The surface this antibody Fv covers is largely helical, with acidic side chains set around a hydrophobic patch and neighbouring loops. It belongs to a response regulator receiver domain-containing protein from Fulvimarina manganoxydans. All structures and binding outcomes here are computed predictions, not measurements.

Target sequence: MSMSVVIVEDEALIALDLEGIVEDAGFTVAGIAIDMAEALSIVAAAKVDVAIVDLRLAKGCSGLETARHLRMHHGVATLFVSGSMSEDLVRQALSLAPVGFVEKPFTPTQIRQPLDAAHYLKRHIAL

Starting design: VH: EVQLVESGGGLVQPGGSLRLSCAASGFTFSGSRMHWVRQAPGKGLEWVASIRVTSGATYYADSVKGRFTISADTSKNTAYLQMNSLRAEDTAVYYCARQHLFNLDYWGQGTLVTVSS VL: DIQMTQSPSSLSASVGDRVTITCRASQRVYFDELLAWYQQKPGKAPKLLIYSASTLQSGVPSRFSGSRSGTDFTLTISSLQPEDFATYYCQQRKYSGRITFGQGTKVEIK

The predicted pose of the binder on its target:
Amino acid sequence: MSMSVVIVEDEALIALDLEGIVEDAGFTVAGIAIDMAEALSIVAAAKVDVAIVDLRLAKGCSGLETARHLRMHHGVATLFVSGSMSEDLVRQALSLAPVGFVEKPFTPTQIRQPLDAAHYLKRHIAL
Amino acid sequence: EVQLVESGGGLVQPGGSLRLSCAASGFTFSGSRMHWVRQAPGKGLEWVASIRVTSGATYYADSVKGRFTISADTSKNTAYLQMNSLRAEDTAVYYCARQHLFNLDYWGQGTLVTVSS
Amino acid sequence: DIQMTQSPSSLSASVGDRVTITCRASQRVYFDELLAWYQQKPGKAPKLLIYSASTLQSGVPSRFSGSRSGTDFTLTISSLQPEDFATYYCQQRKYSGRITFGQGTKVEIK
Repeated sequence: MSMSVVIVEDEALIALDLEGIVEDAGFTVAGIAIDMAEALSIVAAAKVDVAIVDLRLAKGCSGLETARHLRMHHGVATLFVSGSMSEDLVRQALSLAPVGFVEKPFTPTQIRQPLDAAHYLKRHIAL
Repeated sequence: EVQLVESGGGLVQPGGSLRLSCAASGFTFSGSRMHWVRQAPGKGLEWVASIRVTSGATYYADSVKGRFTISADTSKNTAYLQMNSLRAEDTAVYYCARQHLFNLDYWGQGTLVTVSS
Repeated sequence: DIQMTQSPSSLSASVGDRVTITCRASQRVYFDELLAWYQQKPGKAPKLLIYSASTLQSGVPSRFSGSRSGTDFTLTISSLQPEDFATYYCQQRKYSGRITFGQGTKVEIK
């Protein structure tokens, strides 16, 4: 049973890299969004299990606020990625019970392992 | 030098089946995404299917979904398009193409499929 | 899916003319600028000319250029040459390998 993943990332080459990693892990990419509005549109139109979210999006868009909305209103868990992680930002992100945190630059394994763990929990809890 | 060579085209009756091959060389096939694009006589380009070779993840145009199957064999560096339940509107030159980043940077020369009674 | 509408469907031009072809997307393409242009001559496979709206593929003459304004993308040939008489296609790529082409623009000798 394939897990469905949305990617929230405003850098095209990073989003392409994440797309391949998600597919190579055996999961489905539900969409790619550059901001919160696009992410919400994707999850409104299709079932999404996990979001990979860049904490720092362009034009002041908040990855943390995007993840909060996805969790609160759609039950979507988050794997955070970021080039910088302040102590305060990490503390706020932890309140969302994320599936993980990954610093840029990342390896395929650093993305795949948290997704595999989320998939295992989905299979054994949500049924 | 990247090369893509299609084969397997021919004349087939409606309802018939045909398998196209795309032999690839000059790049790392196992890490690529391969596409089939078709062109009916005198018409424009129509995307048909793609595969991420590593994972086997596949995607299809609505016009062929359920009838066509794209696949790849990394031991032979070859992509395939299995075409079942063929219709007259499937008549076209079929190209395979390699995706690099977001674009189709190398194309084969195409193989003609004619579906006619 | 994103529809790509090219205009004109065909045009006639003379060697040396400036030629402009437009491609309009029905909605924002991925990352605003992930649009490619292809040239196809009769009996030949398409050839990539321009990617990311405005970047020339290696080996493509500088008389070709591309630009974007919102969801409108333009291919320009600044001084048309005899080898440029062909059909031109725009192309966008959605996530997961899905691709849409424009319907094509045929450039013919006047």

Binder residues are marked heavy or light and numbered sequentially along each chain; all others are the target's. At the start, heavy R33 and R52 and light R28 and R93 pair with target acids, while heavy L101 and F102 and light F31 and Y95 cover mostly nonpolar ground. Each round makes substitutions in the baseline, the best design so far.

Problem 1. Does heavy R52Q with light R28Y make a better or a worse binder?

Solution. A far worse binder, by prediction. Heavy R52 lies against G20 and E23 and forms a salt bridge with D24, while light R28 rests on I34 and pairs with E38. The variant cannot be placed reliably. Losing two positive charges against an acidic surface is a plausible cause, though their effects cannot be separated.

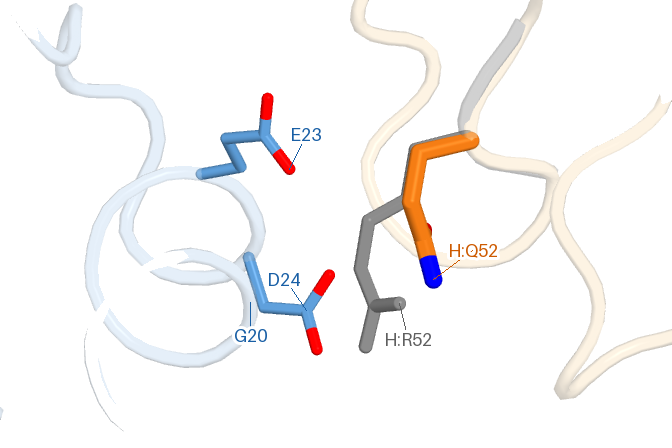
Heavy R52Q overlaid on the earlier pose, with the old side chain gray, the new one orange and target G20, E23 and D24 blue. Each close-up shows one of several predicted models, with close polar atoms joined by dashes; only those that persist from model to model count as bonds in the text.

Problem 2. What does light R28K/G97N do to affinity?

Solution. It is predicted to lower it sharply. In the baseline, light R28 pairs with E38 and light G97 just grazes E19. Lysine keeps the charge, and asparagine might strain a loop shaped around glycine, but the variant's position is too uncertain to show which matters.

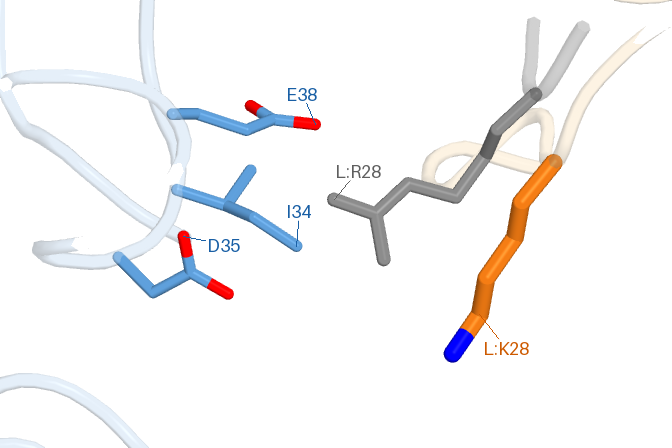
Light R28K with target I34, D35 and E38.

Problem 3. Predict the consequence of light Y30S for target engagement.

Solution. Stronger engagement is expected. The tyrosine leans on I32, whereas serine hydrogen-bonds to E38, and light E33 gains contact with A12. A small polar side chain may let this CDR-L1 loop settle more favorably. The variant becomes the baseline.

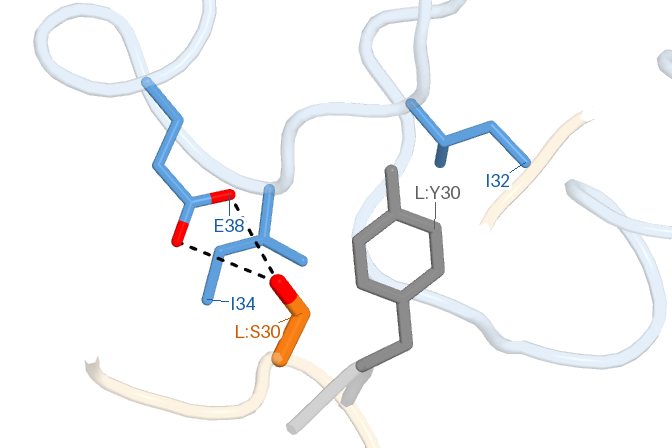
Light Y30S with target I32, I34 and E38.

Problem 4. What happens to binding in the heavy R33Y variant?

Solution. Predicted binding drops steeply. Heavy R33 in CDR-H1 bridges to both E19 and E23, a helical turn apart. Neutral tyrosine cannot replace that charge pairing, which may explain why no dependable binding arrangement emerges.

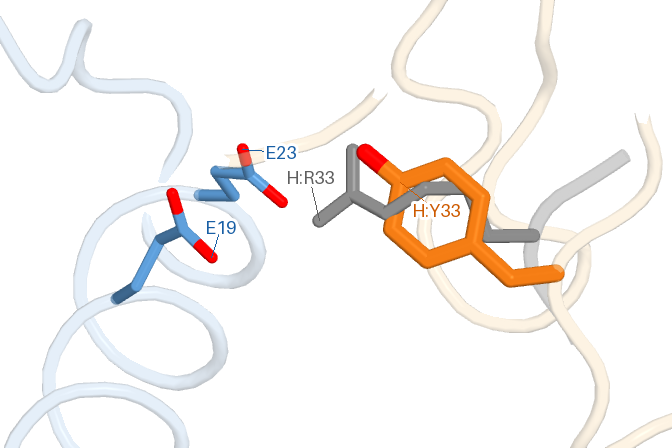
Heavy R33Y with target E19 and E23.

Problem 5. Is heavy S55G/L101K an improvement or a regression over the baseline?

Solution. A predicted regression. Heavy S55 hydrogen-bonds to the E23 backbone and touches D24, whereas glycine only skims the area. Lysine keeps little of heavy L101's contact with L16, and light R28 loses a salt bridge to D35. Both the missing hydroxyl and a charge beside a hydrophobic residue could contribute.

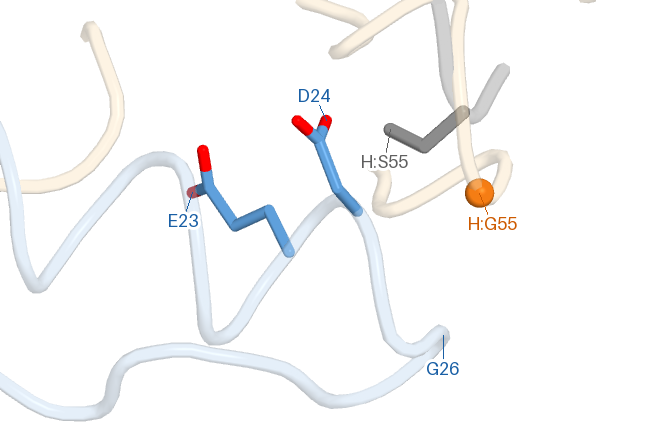
Heavy S55G with target E23, D24 and G26.

Problem 6. Rate heavy R52H with light S30V/F31V as positive, negative or null for affinity.

Solution. Strongly negative, as computed. The substitutions remove the arginine paired with D24, the hydroxyl bonded to E38, and the ring spanning D10, E11, A12, A15, I32 and I34. No trustworthy new contacts can be read, and any of these losses might be responsible.

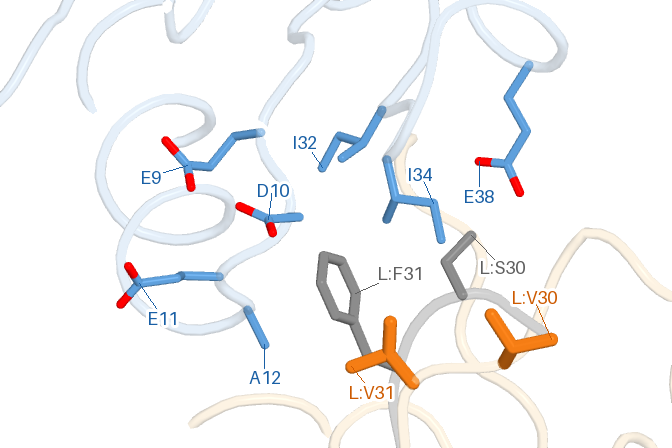
Light S30V/F31V overlaid on the earlier pose, with target D10, E11, A12, I32, I34 and E38.

Problem 7. Does heavy R52H/S55H/F102Y make a better or a worse binder?

Solution. A much worse one is predicted. In the baseline these positions supply the D24 salt bridge, a hydrogen bond to the E23 backbone, and nonpolar contact with A12 and L16. The variant's placement is unresolved. Histidine, shorter than arginine and mostly neutral, probably serves D24 poorly, but this round does not isolate it.

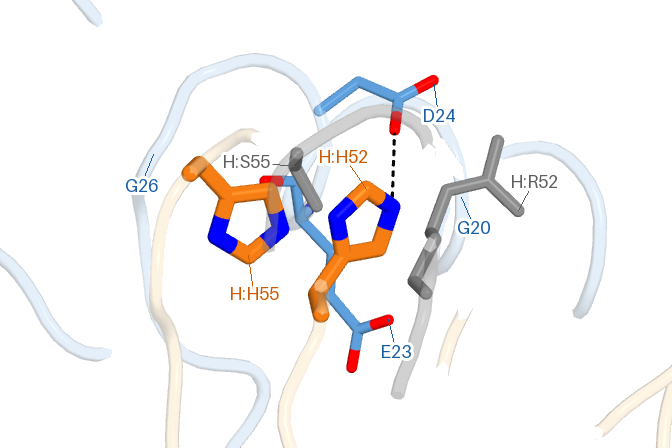
Heavy R52H/S55H with target G20, E23, D24 and G26.

Problem 8. What does heavy S55M do to affinity?

Solution. It lowers predicted affinity. Methionine still touches D24 but gives up the hydrogen bond to the E23 backbone. Heavy Y59 gains a bond to the V29 backbone, yet heavy R52 leaves G20 and light R28 comes near the like-charged K59. A small hydroxyl seems to suit this CDR-H2 position better.

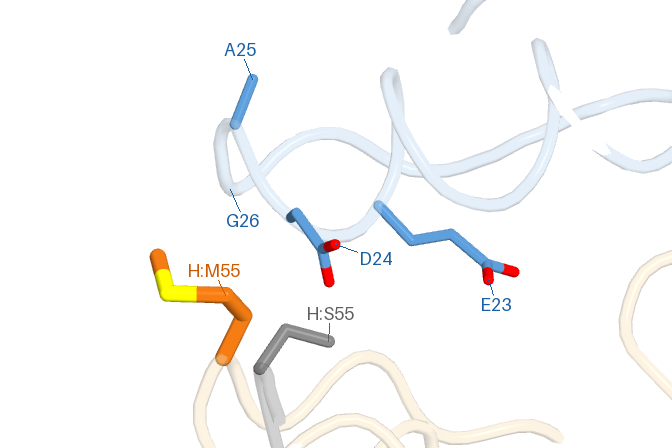
Heavy S55M with target E23, D24, A25 and G26.

Problem 9. Predict the consequence of heavy T54S/A57S with light R93Y for target engagement.

Solution. Modelled engagement is stronger. Heavy S54 turns simple contact with D24 into a hydrogen bond, and heavy S57 meets E23 more fully than alanine does. Light Y93 replaces a salt bridge to E19 with a hydrogen bond. Hydroxyls appear well matched to this acidic helix, though the credit belongs to the set. All three enter the baseline.

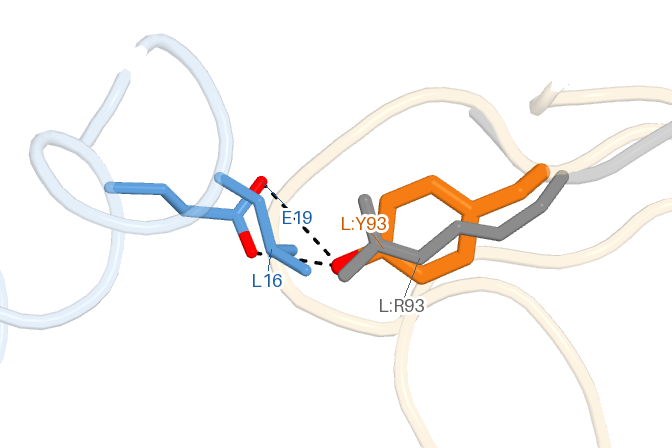
Light R93Y with target L16 and E19.

Problem 10. What happens to binding in the heavy G31D/H100S variant?

Solution. It is expected to stay about the same. Neither position holds a steady contact with the target before or after, which probably explains the tolerance. The baseline is retained.

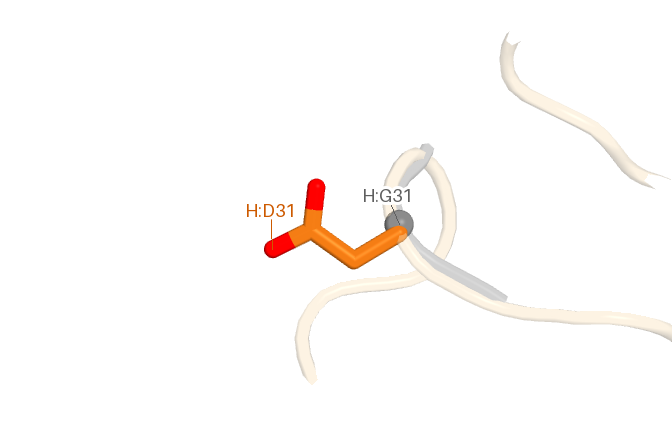
Heavy G31D, with no target residue near enough to draw.

Problem 11. Is heavy F102Y with light S30T an improvement or a regression?

Solution. A regression in predicted binding. Heavy Y102 keeps the ring's contact with A12 and L16 and adds hydrogen bonds to their backbones. Light T30, however, loses serine's E38 bond and I34 contact and merely brushes I32, while light E33 leaves A12. Threonine's extra methyl may disturb the loop, but the tyrosine could share the blame.

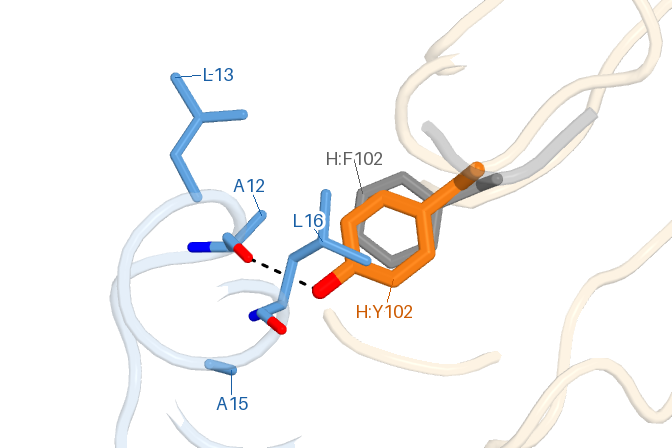
Heavy F102Y with target A12, L13, A15 and L16.

Problem 12. Rate light R28K as positive, negative or null for affinity.

Solution. Roughly null, by prediction. Lysine preserves the salt bridge to E38 and adds one to D35, so either positive side chain seems to serve. This points toward light G97N as the trouble in round 2, although the baseline has since changed. Light R28 stays.

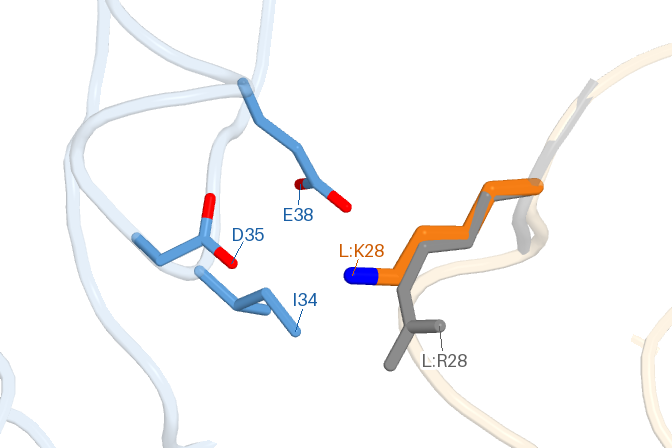
Light R28K with target I34, D35 and E38.

Problem 13. Does heavy R33K make a better or a worse binder?

Solution. A worse binder, as modelled. Lysine keeps the salt bridge to E19 but loses the one to E23. Charge alone seems insufficient here: arginine's broad, forked tip reaches both acids, something neither lysine nor the earlier tyrosine is seen to do.

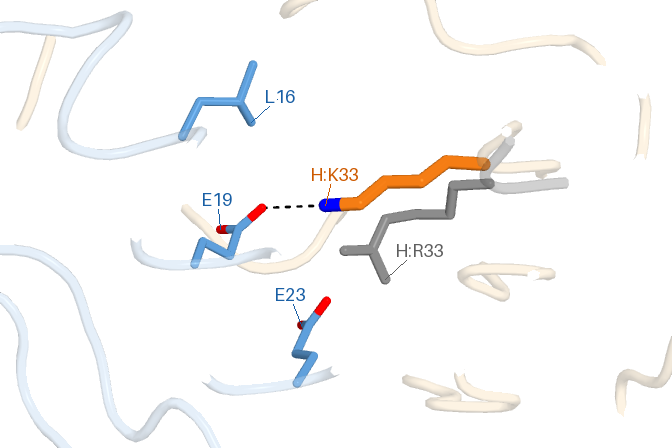
Heavy R33K with target L16, E19 and E23.

Problem 14. What does light Y93R/S96H do to affinity?

Solution. It lowers computed affinity. Light R93 restores a salt bridge to E19 in place of the hydrogen bond. Light H96 keeps its backbone bond to E19 and now touches V29 and bonds to its backbone, but serine's bond to E23 disappears. The new contacts apparently fail to make up for the old, and neither substitution is tested alone.

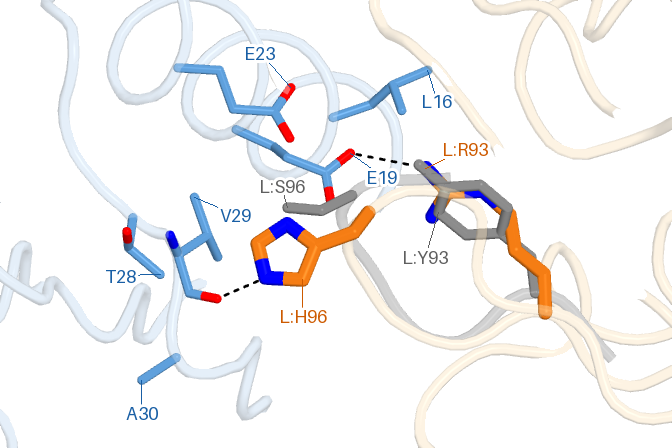
Light Y93R/S96H with target L16, E19, E23 and V29.

Problem 15. Predict the consequence of heavy F102Y with light Y95M for target engagement.

Solution. Much weaker engagement is expected. Light Y95 lies along V29 through I32 and hydrogen-bonds to the A30 backbone, whereas methionine reaches only G31 and I32. Heavy Y102 trades firm contact with A12 and L16 for a glancing approach to L13 and L16, and light S96 loses its E23 bond. Loosening both aromatic contacts plausibly explains the size of the drop.

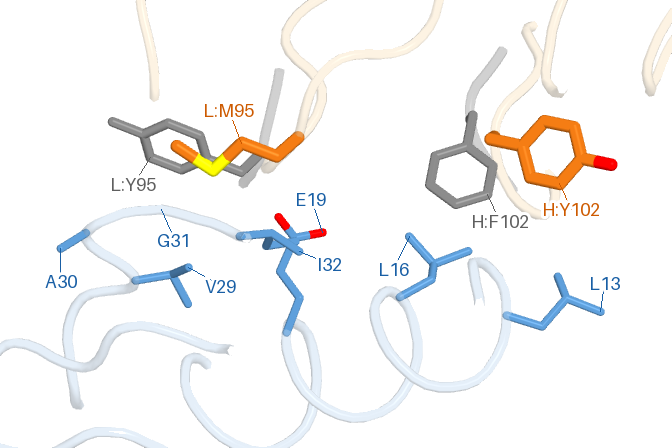
Light Y95M and heavy F102Y with target L13, L16 and V29 through I32.

Problem 16. What happens to binding in the light L34A/L35F variant?

Solution. Predicted binding goes up. Neither position steadily touches the target in either form, but light Y93 gains contact with L16. The effect is probably indirect, perhaps through repacking behind the binding loops. Both substitutions join the baseline.

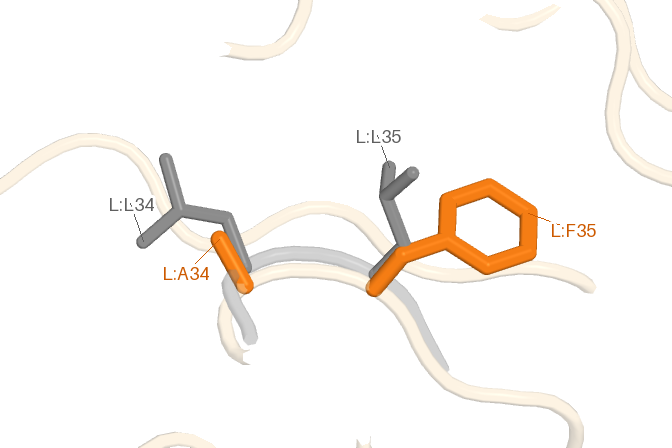
Light L34A/L35F, with no target residue near enough to draw.

Problem 17. Is heavy F102L with light F31Y/Y95N an improvement or a regression?

Solution. A large predicted regression. Heavy L102 keeps L16 but loses A12. Light Y31 gains a bond to the E9 backbone but loses A15, and light N95 retains only I32, without the A30 bond. Heavy L101 and light Y93 also leave L16. Reduced hydrophobic coverage is the likely cause, though no single substitution can be blamed.

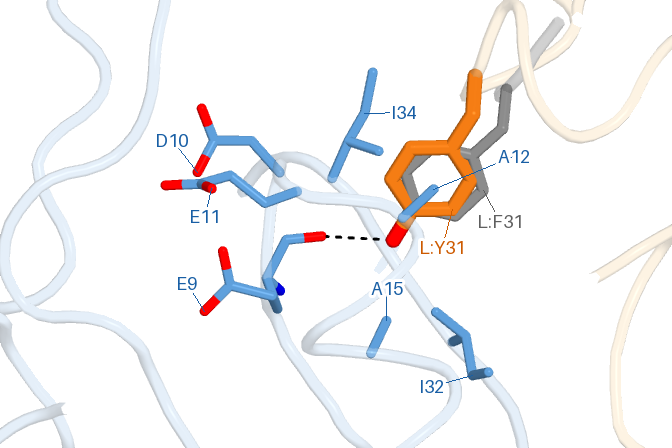
Light F31Y with target E9 through A12, A15, I32 and I34.

The best design overall is the round 16 variant, carrying heavy T54S/A57S and light Y30S/L34A/L35F/R93Y. It is predicted to bind far better than the start, and its interface is modelled with confidence.

Final design: VH: EVQLVESGGGLVQPGGSLRLSCAASGFTFSGSRMHWVRQAPGKGLEWVASIRVSSGSTYYADSVKGRFTISADTSKNTAYLQMNSLRAEDTAVYYCARQHLFNLDYWGQGTLVTVSS VL: DIQMTQSPSSLSASVGDRVTITCRASQRVSFDEAFAWYQQKPGKAPKLLIYSASTLQSGVPSRFSGSRSGTDFTLTISSLQPEDFATYYCQQYKYSGRITFGQGTKVEIK

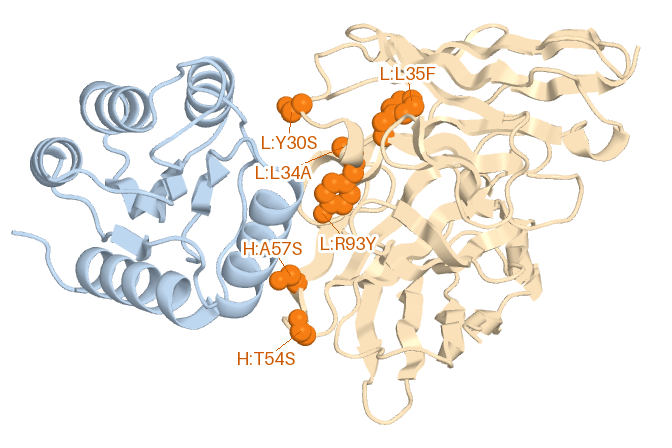
The final complex, with the target pale blue, the binder pale orange and side chains that differ from the start as orange spheres.

Against this target, the predictions favor positive charges facing the acids: arginine at heavy 33 for E19 and E23, arginine at heavy 52 for D24, and arginine or lysine at light 28 for D35 and E38. Around these they favor hydroxyls, with serines at heavy 54 and 55 and light 30 and 96, and tyrosines at heavy 59 and light 93. The nonpolar surface is best covered by leucine at heavy 101 and rings at heavy 102, light 31 and light 95, apparently supported by alanine and phenylalanine at light 34 and 35.

The clearest things to avoid are lysine or tyrosine at heavy 33, methionine at heavy 55 and a return to tyrosine at light 30. On the evidence of combined substitutions only, the predictions also disfavor replacing heavy R52 or light G97, putting a charge at heavy 101, and altering the rings at heavy 102, light 31 and light 95.